The target is a thioredoxin family protein from Chitinophagaceae: MPKQITTEEFQTKVTESKFLCVVKFKTKWSGASQIVEPFYKELSITYRGVANFFIVDTEHDNSLAERFGIMELPTILLFKKGTVVDHTIGLTSKQLLIEKIEHALFDNTDEKTN

The starting binder is a nanobody: EVQLQASGGGLVQAGGSLRLSCAASRSIAGMVLMGWYRQAPGKQRELVASINSDDITYYPDSVKGRFAISRDNAENTVYLQMNSLKPEDTAVYYCNTLDSDGRAFWGQGTQVTVSS

The predicted pose of the binder on its target:
């Protein structure tokens, strides 16, 4: 299941993680978030053990959203080794998110070092 | 360290079938994600099938219903059954695995050529 995290938790849970981190920025009430949420939960189960799924609620603390220049919600950022490697903005599909997650997990860019 | 050996490619007529095999040099029971990618000349490598440790599978729409991924932990092998092949399925096919530490391993490719 996706875990809601705070700004304080972000460093240890995301930045320092050796796993791919999928981070959804949201507010409490959004039609687009209602469409995304069911498959976000499903994918957190599908990729357990290889990717960590998080939620950042921006309603009371938007400092992370400001840090990453997020202008539209929901936005999903993919983090690998502490850096953003991909994203979606607004309404997205389950298929598109799967393709981005799989690409990030097996990205040749991370494997180009000998 | 895991070495992966993909095999089973070849020349087949459109509408035909092939089964690809990806043999691992050690147990795949500890692998949390396994998959097949393909790359046609001049195109980017694309995902065609994946399977996780709970046997949950994913296929993009371009191959859904025609391709099936499976694994056999006893043989340390991942398979891709390809049915109803089309000329656009022509590509080099690569298998990959991801271990519990997030390390990715790629096999050498096997060529699949589908003629009309």
């Amino acid at each position: 299941m996706p875990k809601q995290i705070t700004t304080e938790e972000f460093q240890t849970k995301v930045t320092e993680s050796k796993f791919l981190c999928v981070v959804k920025f949201k507010t409490k009430w959004s039609g687009a978030s209602q469409i995304v949420e069911p498959f976000y939960k499903e994918l957190s189960i599908t990729y357990r053990g290889v990717a960590n799924f998080f939620i950042v609620d921006t309603e009371h603390d938007n400092s992370l959203a400001e840090r990453f220049g997020i202008m539209e919600l929901p936005t999903i950022l993919l983090f690998k080794k502490g850096t953003v490697v991909d994203h979606t903005i607004g309404l997205t599909s389950k298929q598109l998110l799967i393709e981005k997650i799989e690409h990030a997990l097996f990205d040749n860019t991370d494997e180009k070092t000998n | 360290e895991v070495q992966l050996q993909a095999s089973g490619g070849g020349l087949v007529q459109a509408g035909g079938s092939l089964r690809l095999s990806c043999a691992a040099s050690r147990s795949i029971a500890g692998m949390v994600l396994m998959g097949w990618y393909r790359q046609a000349p001049g195109k980017q490598r694309e995902l065609v099938a994946s399977i996780n440790s709970d046997d949950i599978t994913y296929y993009p729409d371009s191959v859904k219903g025609r391709f099936a991924i499976s694994r056999d932990n006893a043989e340390n092998t991942v398979y891709l059954q390809m049915n109803s092949l089309k000329p656009e399925d022509t590509a080099v096919y690569y298998c990959n695995t991801l271990d519990s530490d997030g390390r990715a391993f790629w096999g050498q490719g096997t060529q699949v050529t589908v003629s009309s």

Residues are numbered sequentially along each chain, not by an antibody scheme. The site on the target includes helical residues I45 to Y47, Q95, I98, E102, L105 and F106, and loop residues K18 to L20 and R48 to V50. Every structure and binding effect described here is computed, not measured.

## A serine in CDR3

We begin with S100E, at a binder serine that only grazes the target's F19 and G49. Is complex formation predicted to be favoured or disfavoured?

Favoured, and this becomes the best design so far. The glutamate makes no steady target contact, and contacts elsewhere are both gained and lost, so the interface offers no clear explanation.

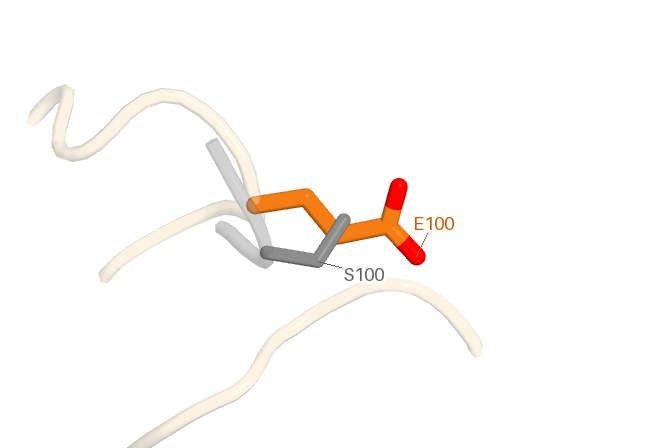
S100E, with no target residue near enough to draw; close-ups show old side chains in gray, new ones in orange and target residues in blue. In every panel, a dashed line is a polar contact in that particular model; a bond that most other predictions lack is treated as absent in the text.

## Mutations in all three loops

In V32L/L33M/D54L/A104Y, the original V32 rests on the target's V50, L33 on its Y47, V50 and F106, and A104 on F106, while D54 forms a salt bridge with R48. Should we expect a downgrade from the best design so far?

Yes, a large one, with no reliable bound structure. Losing the salt bridge or crowding F106 could be responsible, but we cannot separate the mutations.

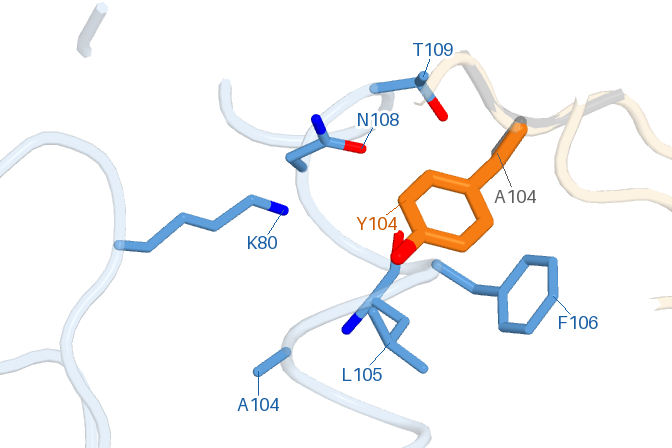
A104Y, laid onto the earlier design's pose, near target L105, F106, N108 and T109.

## An aspartate and a glycine

D54E/G102Q lengthens the binder's partner for target R48 and replaces a CDR3 glycine that merely brushes target N108. Is this mutant predicted to hold on more tightly?

Seemingly yes, and both mutations join S100E in the best design so far. E54 keeps the salt bridge and also lies against R48. The binder's Q102 meets the target's F19 and hydrogen bonds to its V50 backbone. Longer reach plausibly helps at both positions, though neither is tested alone.

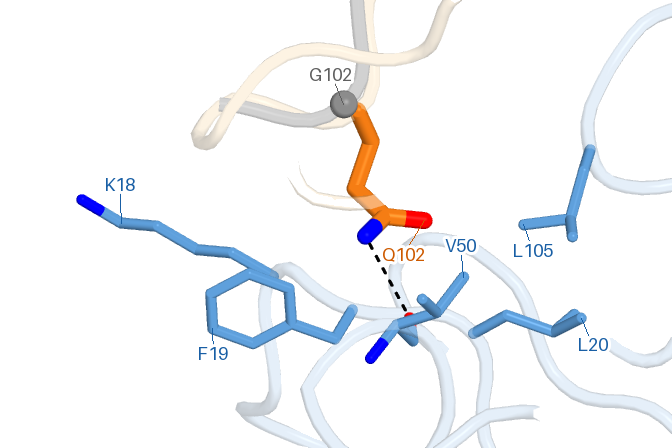
G102Q beside target K18, F19, L20 and V50.

## Rings and backbone changes

Now take L33Y/M34G/L98F/A104P. The binder's L33 touches target Y47, V50 and F106, its L98 and A104 both touch F106, and M34 has no steady partner. In what direction, if any, does predicted binding move?

Downward, so we set it aside. Y33 hydrogen bonds to target E102 and F98 covers V50, L105 and F106, but the binder shifts and N52 loses its bonds to the T46 and R48 backbone. Added bulk, or a scaffold loosened by glycine, may outweigh the new contacts.

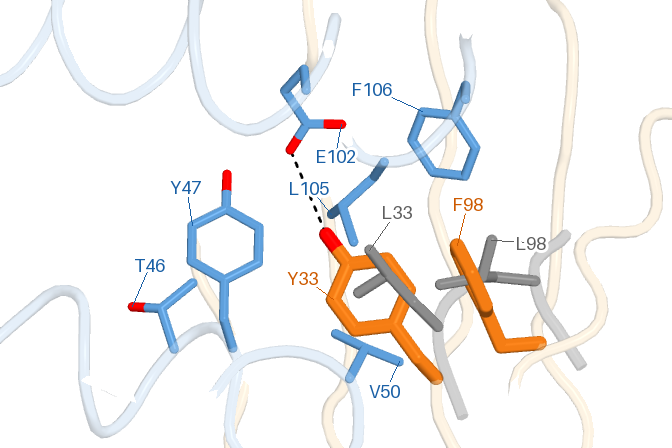
L33Y and L98F among target Y47, V50, E102, L105 and F106.

## Neighbours in CDR1

V32A/L33Y shrinks one binder residue touching target V50 and enlarges the other, which also meets Y47 and F106. What is the expected effect on binding?

Essentially none, and the best design so far stands. A32 settles against G49, while Y33 gives up Y47 and hydrogen bonds to target E102. These exchanges may simply cancel.

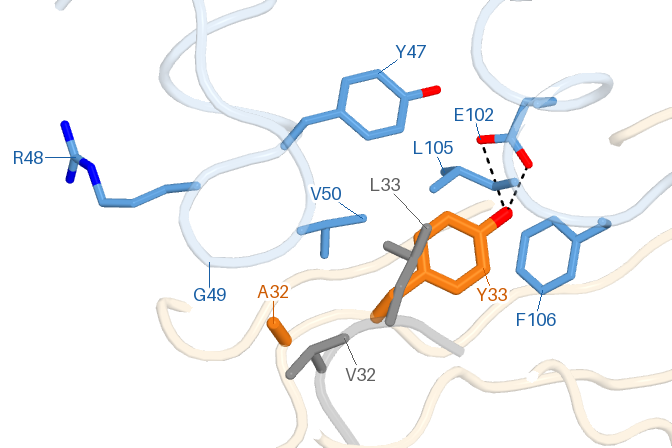
V32A and L33Y near target Y47, G49, V50, E102 and F106.

## Proline at position 104

A104P, now by itself, replaces a binder alanine lying against target F106. Is it tolerated without loss of predicted affinity?

Yes, with affinity about unchanged, so we keep alanine. Proline, also compact and nonpolar, preserves the contact. The earlier loss with L33Y/M34G/L98F/A104P therefore probably comes from the other mutations or their combination.

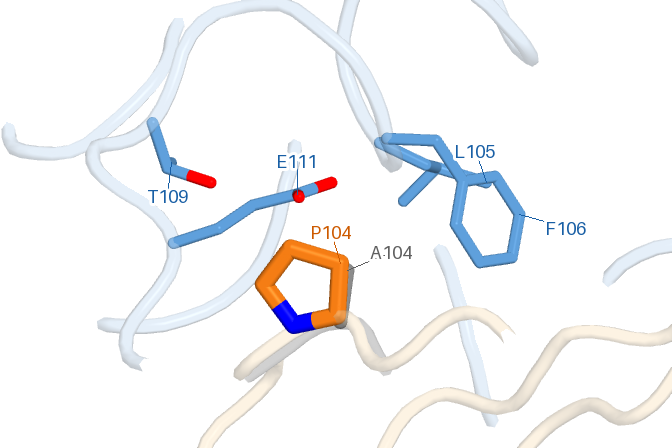
A104P beside target L105, F106, T109 and E111.

## Swapping isomers

I56L/L98I exchanges isoleucine and leucine where the binder meets the target's I45 and F106, respectively. Does the prediction favour or disfavour the complex?

It strongly disfavours it, and no trustworthy pose emerges. Size and hydrophobicity are unchanged, which suggests that the position of the side-chain branch matters at one or both sites.

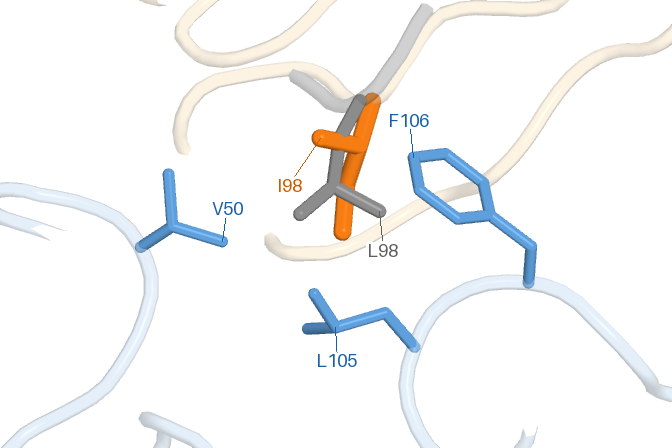
L98I facing target V50, L105 and F106.

## An amide and a threonine

Consider N52D/T97G. The binder's N52 hydrogen bonds to the target backbone at T46 and R48, while T97 only skims F106. Is this a predicted downgrade?

Yes, a steep one. D52 loses both bonds, and nearby I56 loses its contact with I45. Unlike asparagine, a charged aspartate side chain cannot donate a hydrogen bond to a backbone carbonyl. That is a likely cause, although glycine may also destabilise the base of CDR3.

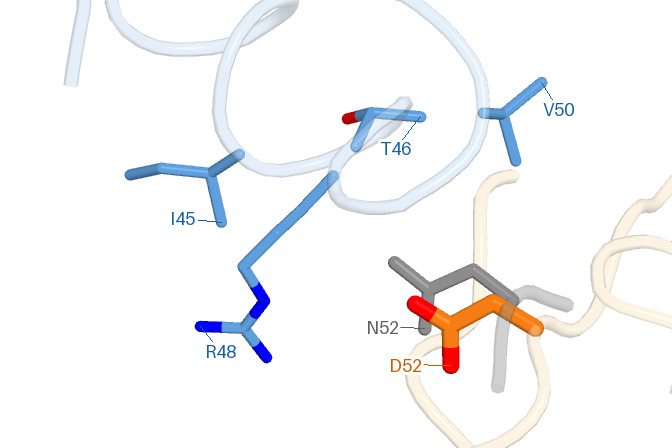
N52D beside target I45, T46, R48 and V50.

## A hydroxyl at position 32

V32T puts a polar group of similar shape where the binder's valine meets target V50. Does the modelled grip tighten?

Seemingly not; it stays similar, and valine remains. T32 makes only glancing contact with G49 and V50, while the binder's Q102 gains a bond to the target's L20 backbone. The valine's packing appears dispensable.

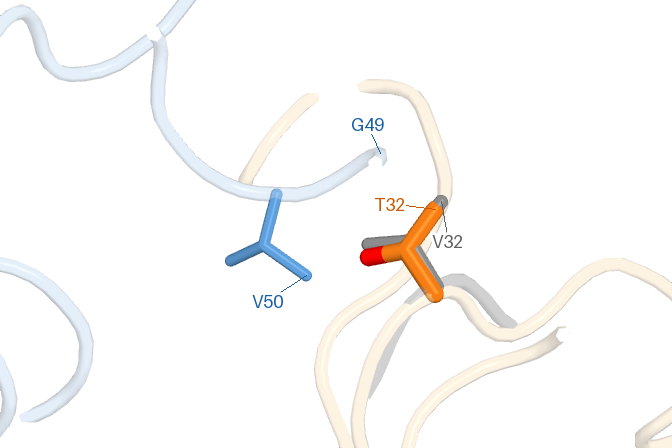
V32T near target G49 and V50.

## The end of CDR3

F105I changes a binder phenylalanine with no steady target contact. Which way, if at all, should we expect binding to move?

Downward, so phenylalanine stays. Isoleucine makes no steady contact either, leaving the loss unexplained by the interface. Perhaps the ring supports the shape of CDR3.

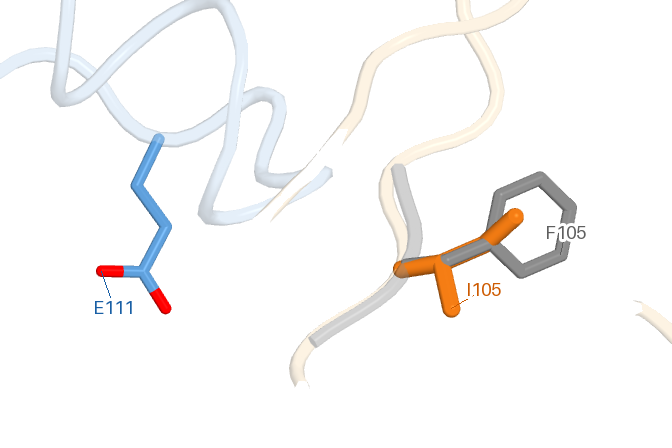
F105I with target E111.

## A charge at position 96

N96E replaces a binder asparagine that sits against the ring of target F106. What effect on binding is expected?

A sharp decline, with no dependable bound structure. Glutamate is longer and charged, and burying it against an aromatic face is probably costly.

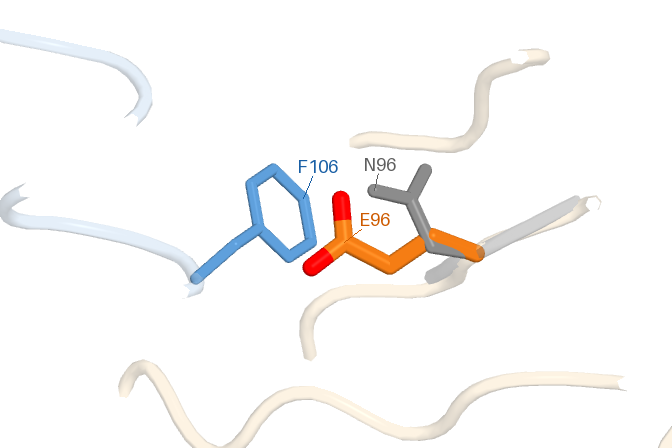
N96E, laid onto the earlier design's pose, beside target F106.

## Arginine, phenylalanine and other substitutions

In V32T/N52R/T97F/E100L, the binder's V32 starts against target V50 and N52 bonded to the T46 and R48 backbone, while T97 and E100 only brush F106 and F19. Does predicted affinity survive these mutations?

No, much of it is lost. R52 keeps the T46 bond and forms a salt bridge with target E102, but the binder shifts, L33 leaves Y47 and V50, and Y37 loses its bond to E102. V32T is neutral alone, so suspicion falls on the others, including the long arginine and the removal of the helpful E100.

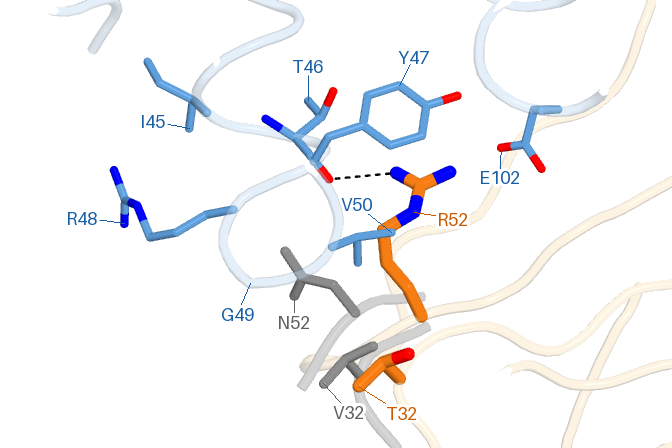
N52R and V32T near target T46, Y47, G49, V50 and E102.

## Methionines and a tryptophan

V32M/L33M/N96W/F105I alters the binder's two CDR1 contacts with target V50, the asparagine against F106, and F105, which has no steady partner. Is the complex favoured or disfavoured in the model?

Heavily disfavoured, with no credible pose. F105I already costs something alone, and tryptophan may be too large beside F106, but we cannot apportion the damage.

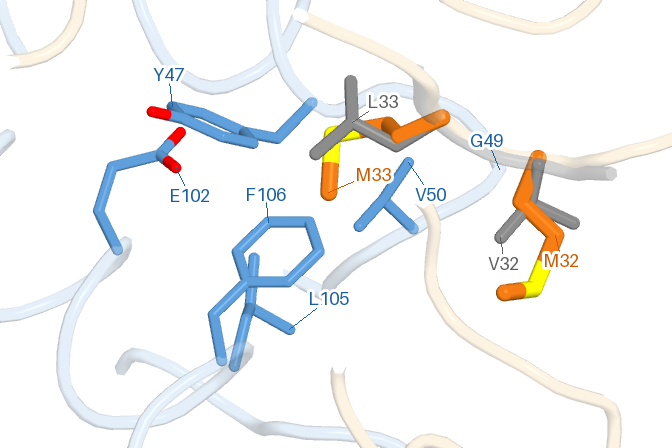
V32M and L33M, laid onto the earlier design's pose, near target Y47, V50, E102 and F106.

## Glycine in CDR2

I56G removes the binder side chain that lies against target I45. Would you expect a downgrade?

The prediction says yes, a severe one. Glycine makes no steady contact, and the effect spreads, as L33 loses Y47 and V50 and Y37 stops packing against target E102. The isoleucine probably helps seat the surrounding interface.

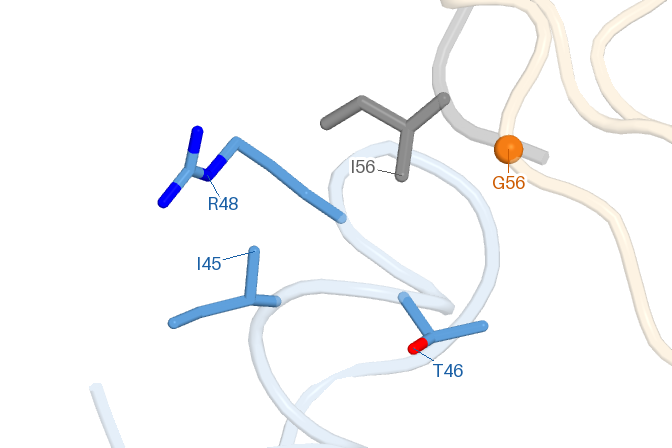
I56G near target I45, T46 and R48.

## A pair of serines

N96S/L98S places small polar side chains at two binder positions touching target F106. Is the computed hold any tighter?

Seemingly not; it loosens greatly. S96 still meets F106 and S98 bonds to the target's L105 backbone, yet the binder shifts and CDR1 loses contacts with V50 and Y47. One hydrogen bond is probably poor compensation for uncovering a hydrophobic patch.

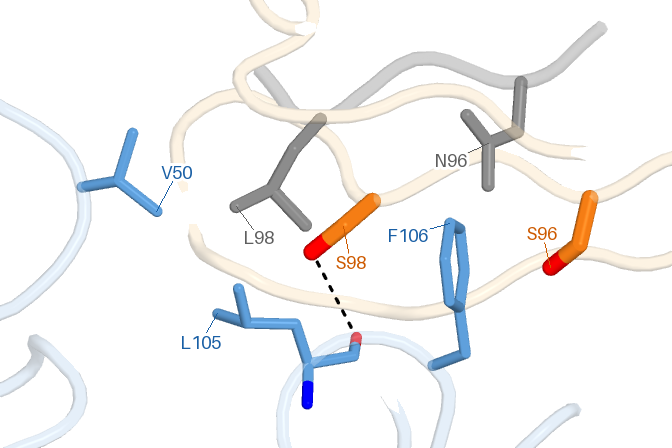
N96S and L98S facing target V50, L105 and F106.

## Tyrosines in and out

V32Y/L33Y/Y58V/Y59D adds tyrosines to CDR1 and removes them from CDR2. Beforehand, the binder's V32 touches target V50, L33 touches Y47, V50 and F106, Y58 touches T46 and I98, and Y59 has no steady contact. In what direction does predicted binding go?

Upward, and all four mutations enter the best design so far. Y32 rests on G49, Y33 bonds to target E102 and lies against F106, V58 retains I98, and D59 has no steady partner. I56 moves from I45 to T46, and N52 trades its R48 backbone bond for one to I45. The binder may be seated better overall, but L33Y also appears in a neutral mutant and a weaker one, so we cannot credit it alone.

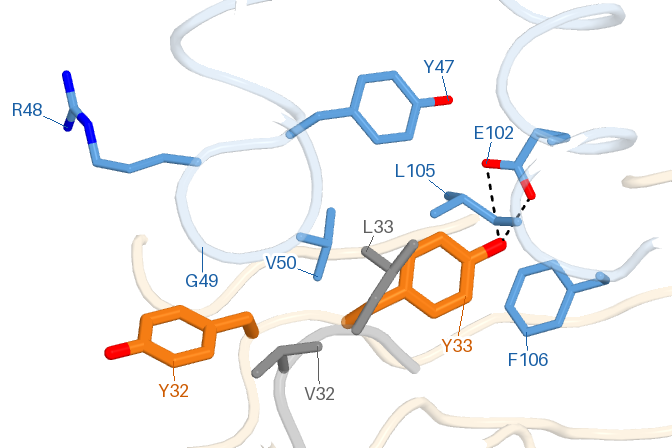
V32Y and L33Y near target G49, V50, E102 and F106.

## Hydrophobic substitutions in CDR3

Next comes L98W/Q102I. The binder's L98 now covers target V50, L105 and F106, while Q102 touches F19 and bonds to the V50 backbone. What should this do to binding?

It is expected to weaken it greatly. W98 keeps those partners and adds T109, but I102 loses the hydrogen bond, Y33 no longer packs against target E102 and F106, and N52 loses its T46 bond. The larger ring may displace its neighbours, and losing the amide may add to the cost.

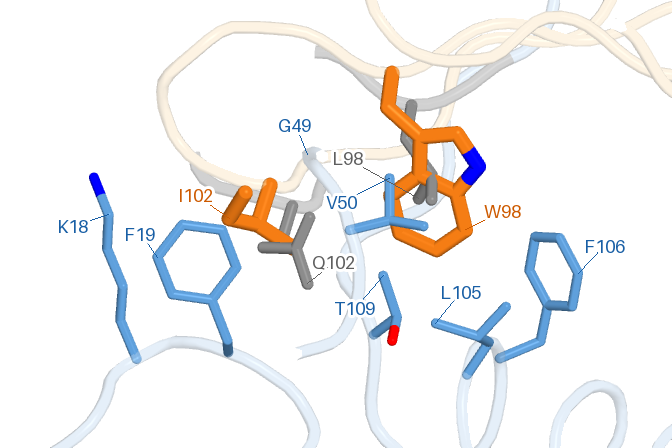
L98W and Q102I among target K18, F19, V50, L105, F106 and T109.

## Lysine at position 52

N52K replaces the binder asparagine that now bonds to the target's I45 and T46 backbone. Is it tolerated without loss of predicted affinity?

No, the loss is large. Lysine bonds to the backbone at T46 and R48, but E54 loses its salt bridge with R48 and the binder's L98 leaves V50. Together with the aspartate and arginine mutants, this suggests that the position needs a compact, uncharged side chain as well as hydrogen bonds.

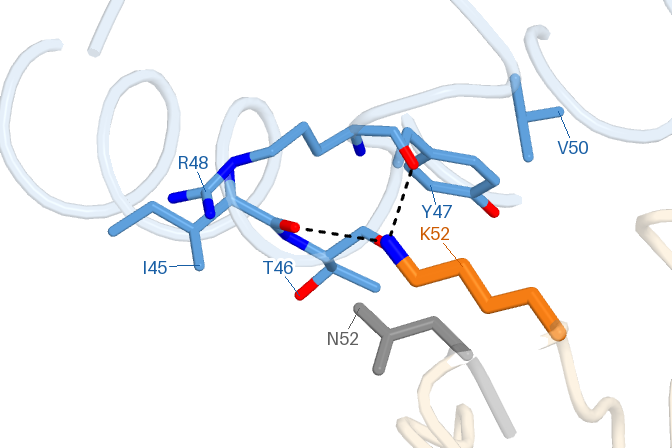
N52K beside target I45, T46, Y47 and R48.

## What the target wants

The best design overall carries V32Y/L33Y/D54E/Y58V/Y59D/S100E/G102Q. It has a confidently modelled interface and is predicted to bind far better than the start: EVQLQASGGGLVQAGGSLRLSCAASRSIAGMYYMGWYRQAPGKQRELVASINSEDITVDPDSVKGRFAISRDNAENTVYLQMNSLKPEDTAVYYCNTLDEDQRAFWGQGTQVTVSS

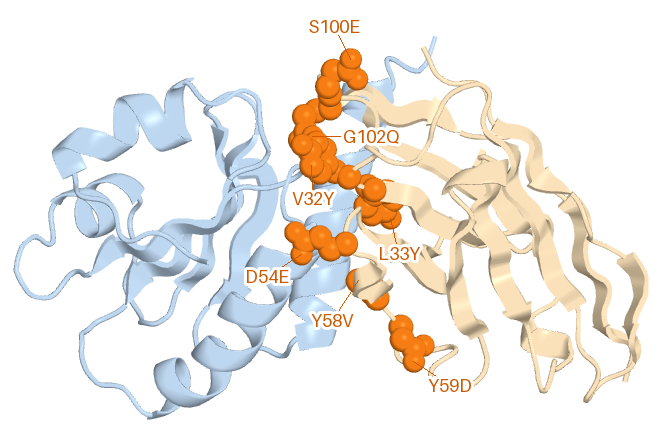
The final complex, with the target in pale blue, the binder in pale orange and the changed side chains as orange spheres.

The predictions favour surrounding the target's F106 with the binder's Y33, Y37, N96, L98, A104 and W106. Position 96 does best with its small neutral amide, and 104 accepts alanine or proline. Every mutant replacing L98 fares worse, though always alongside other mutations. Next to this patch, tyrosines 33 and 37 supply hydrogen bonds to target E102.

Along the target's I45 to V50 stretch, the models favour asparagine at binder position 52 for backbone bonds, isoleucine at 56 for packing, an acid at 54 for R48, and glutamine at 102 to reach V50 and F19. Position 32 is permissive, while E100 and F105 are preferred despite little direct contact.

The predictions argue against charge at 52 or 96, against stripping the side chain from 56, and against crowding or uncovering F106. A new salt bridge or a larger contact patch tends not to pay when it disturbs the contacts already in place.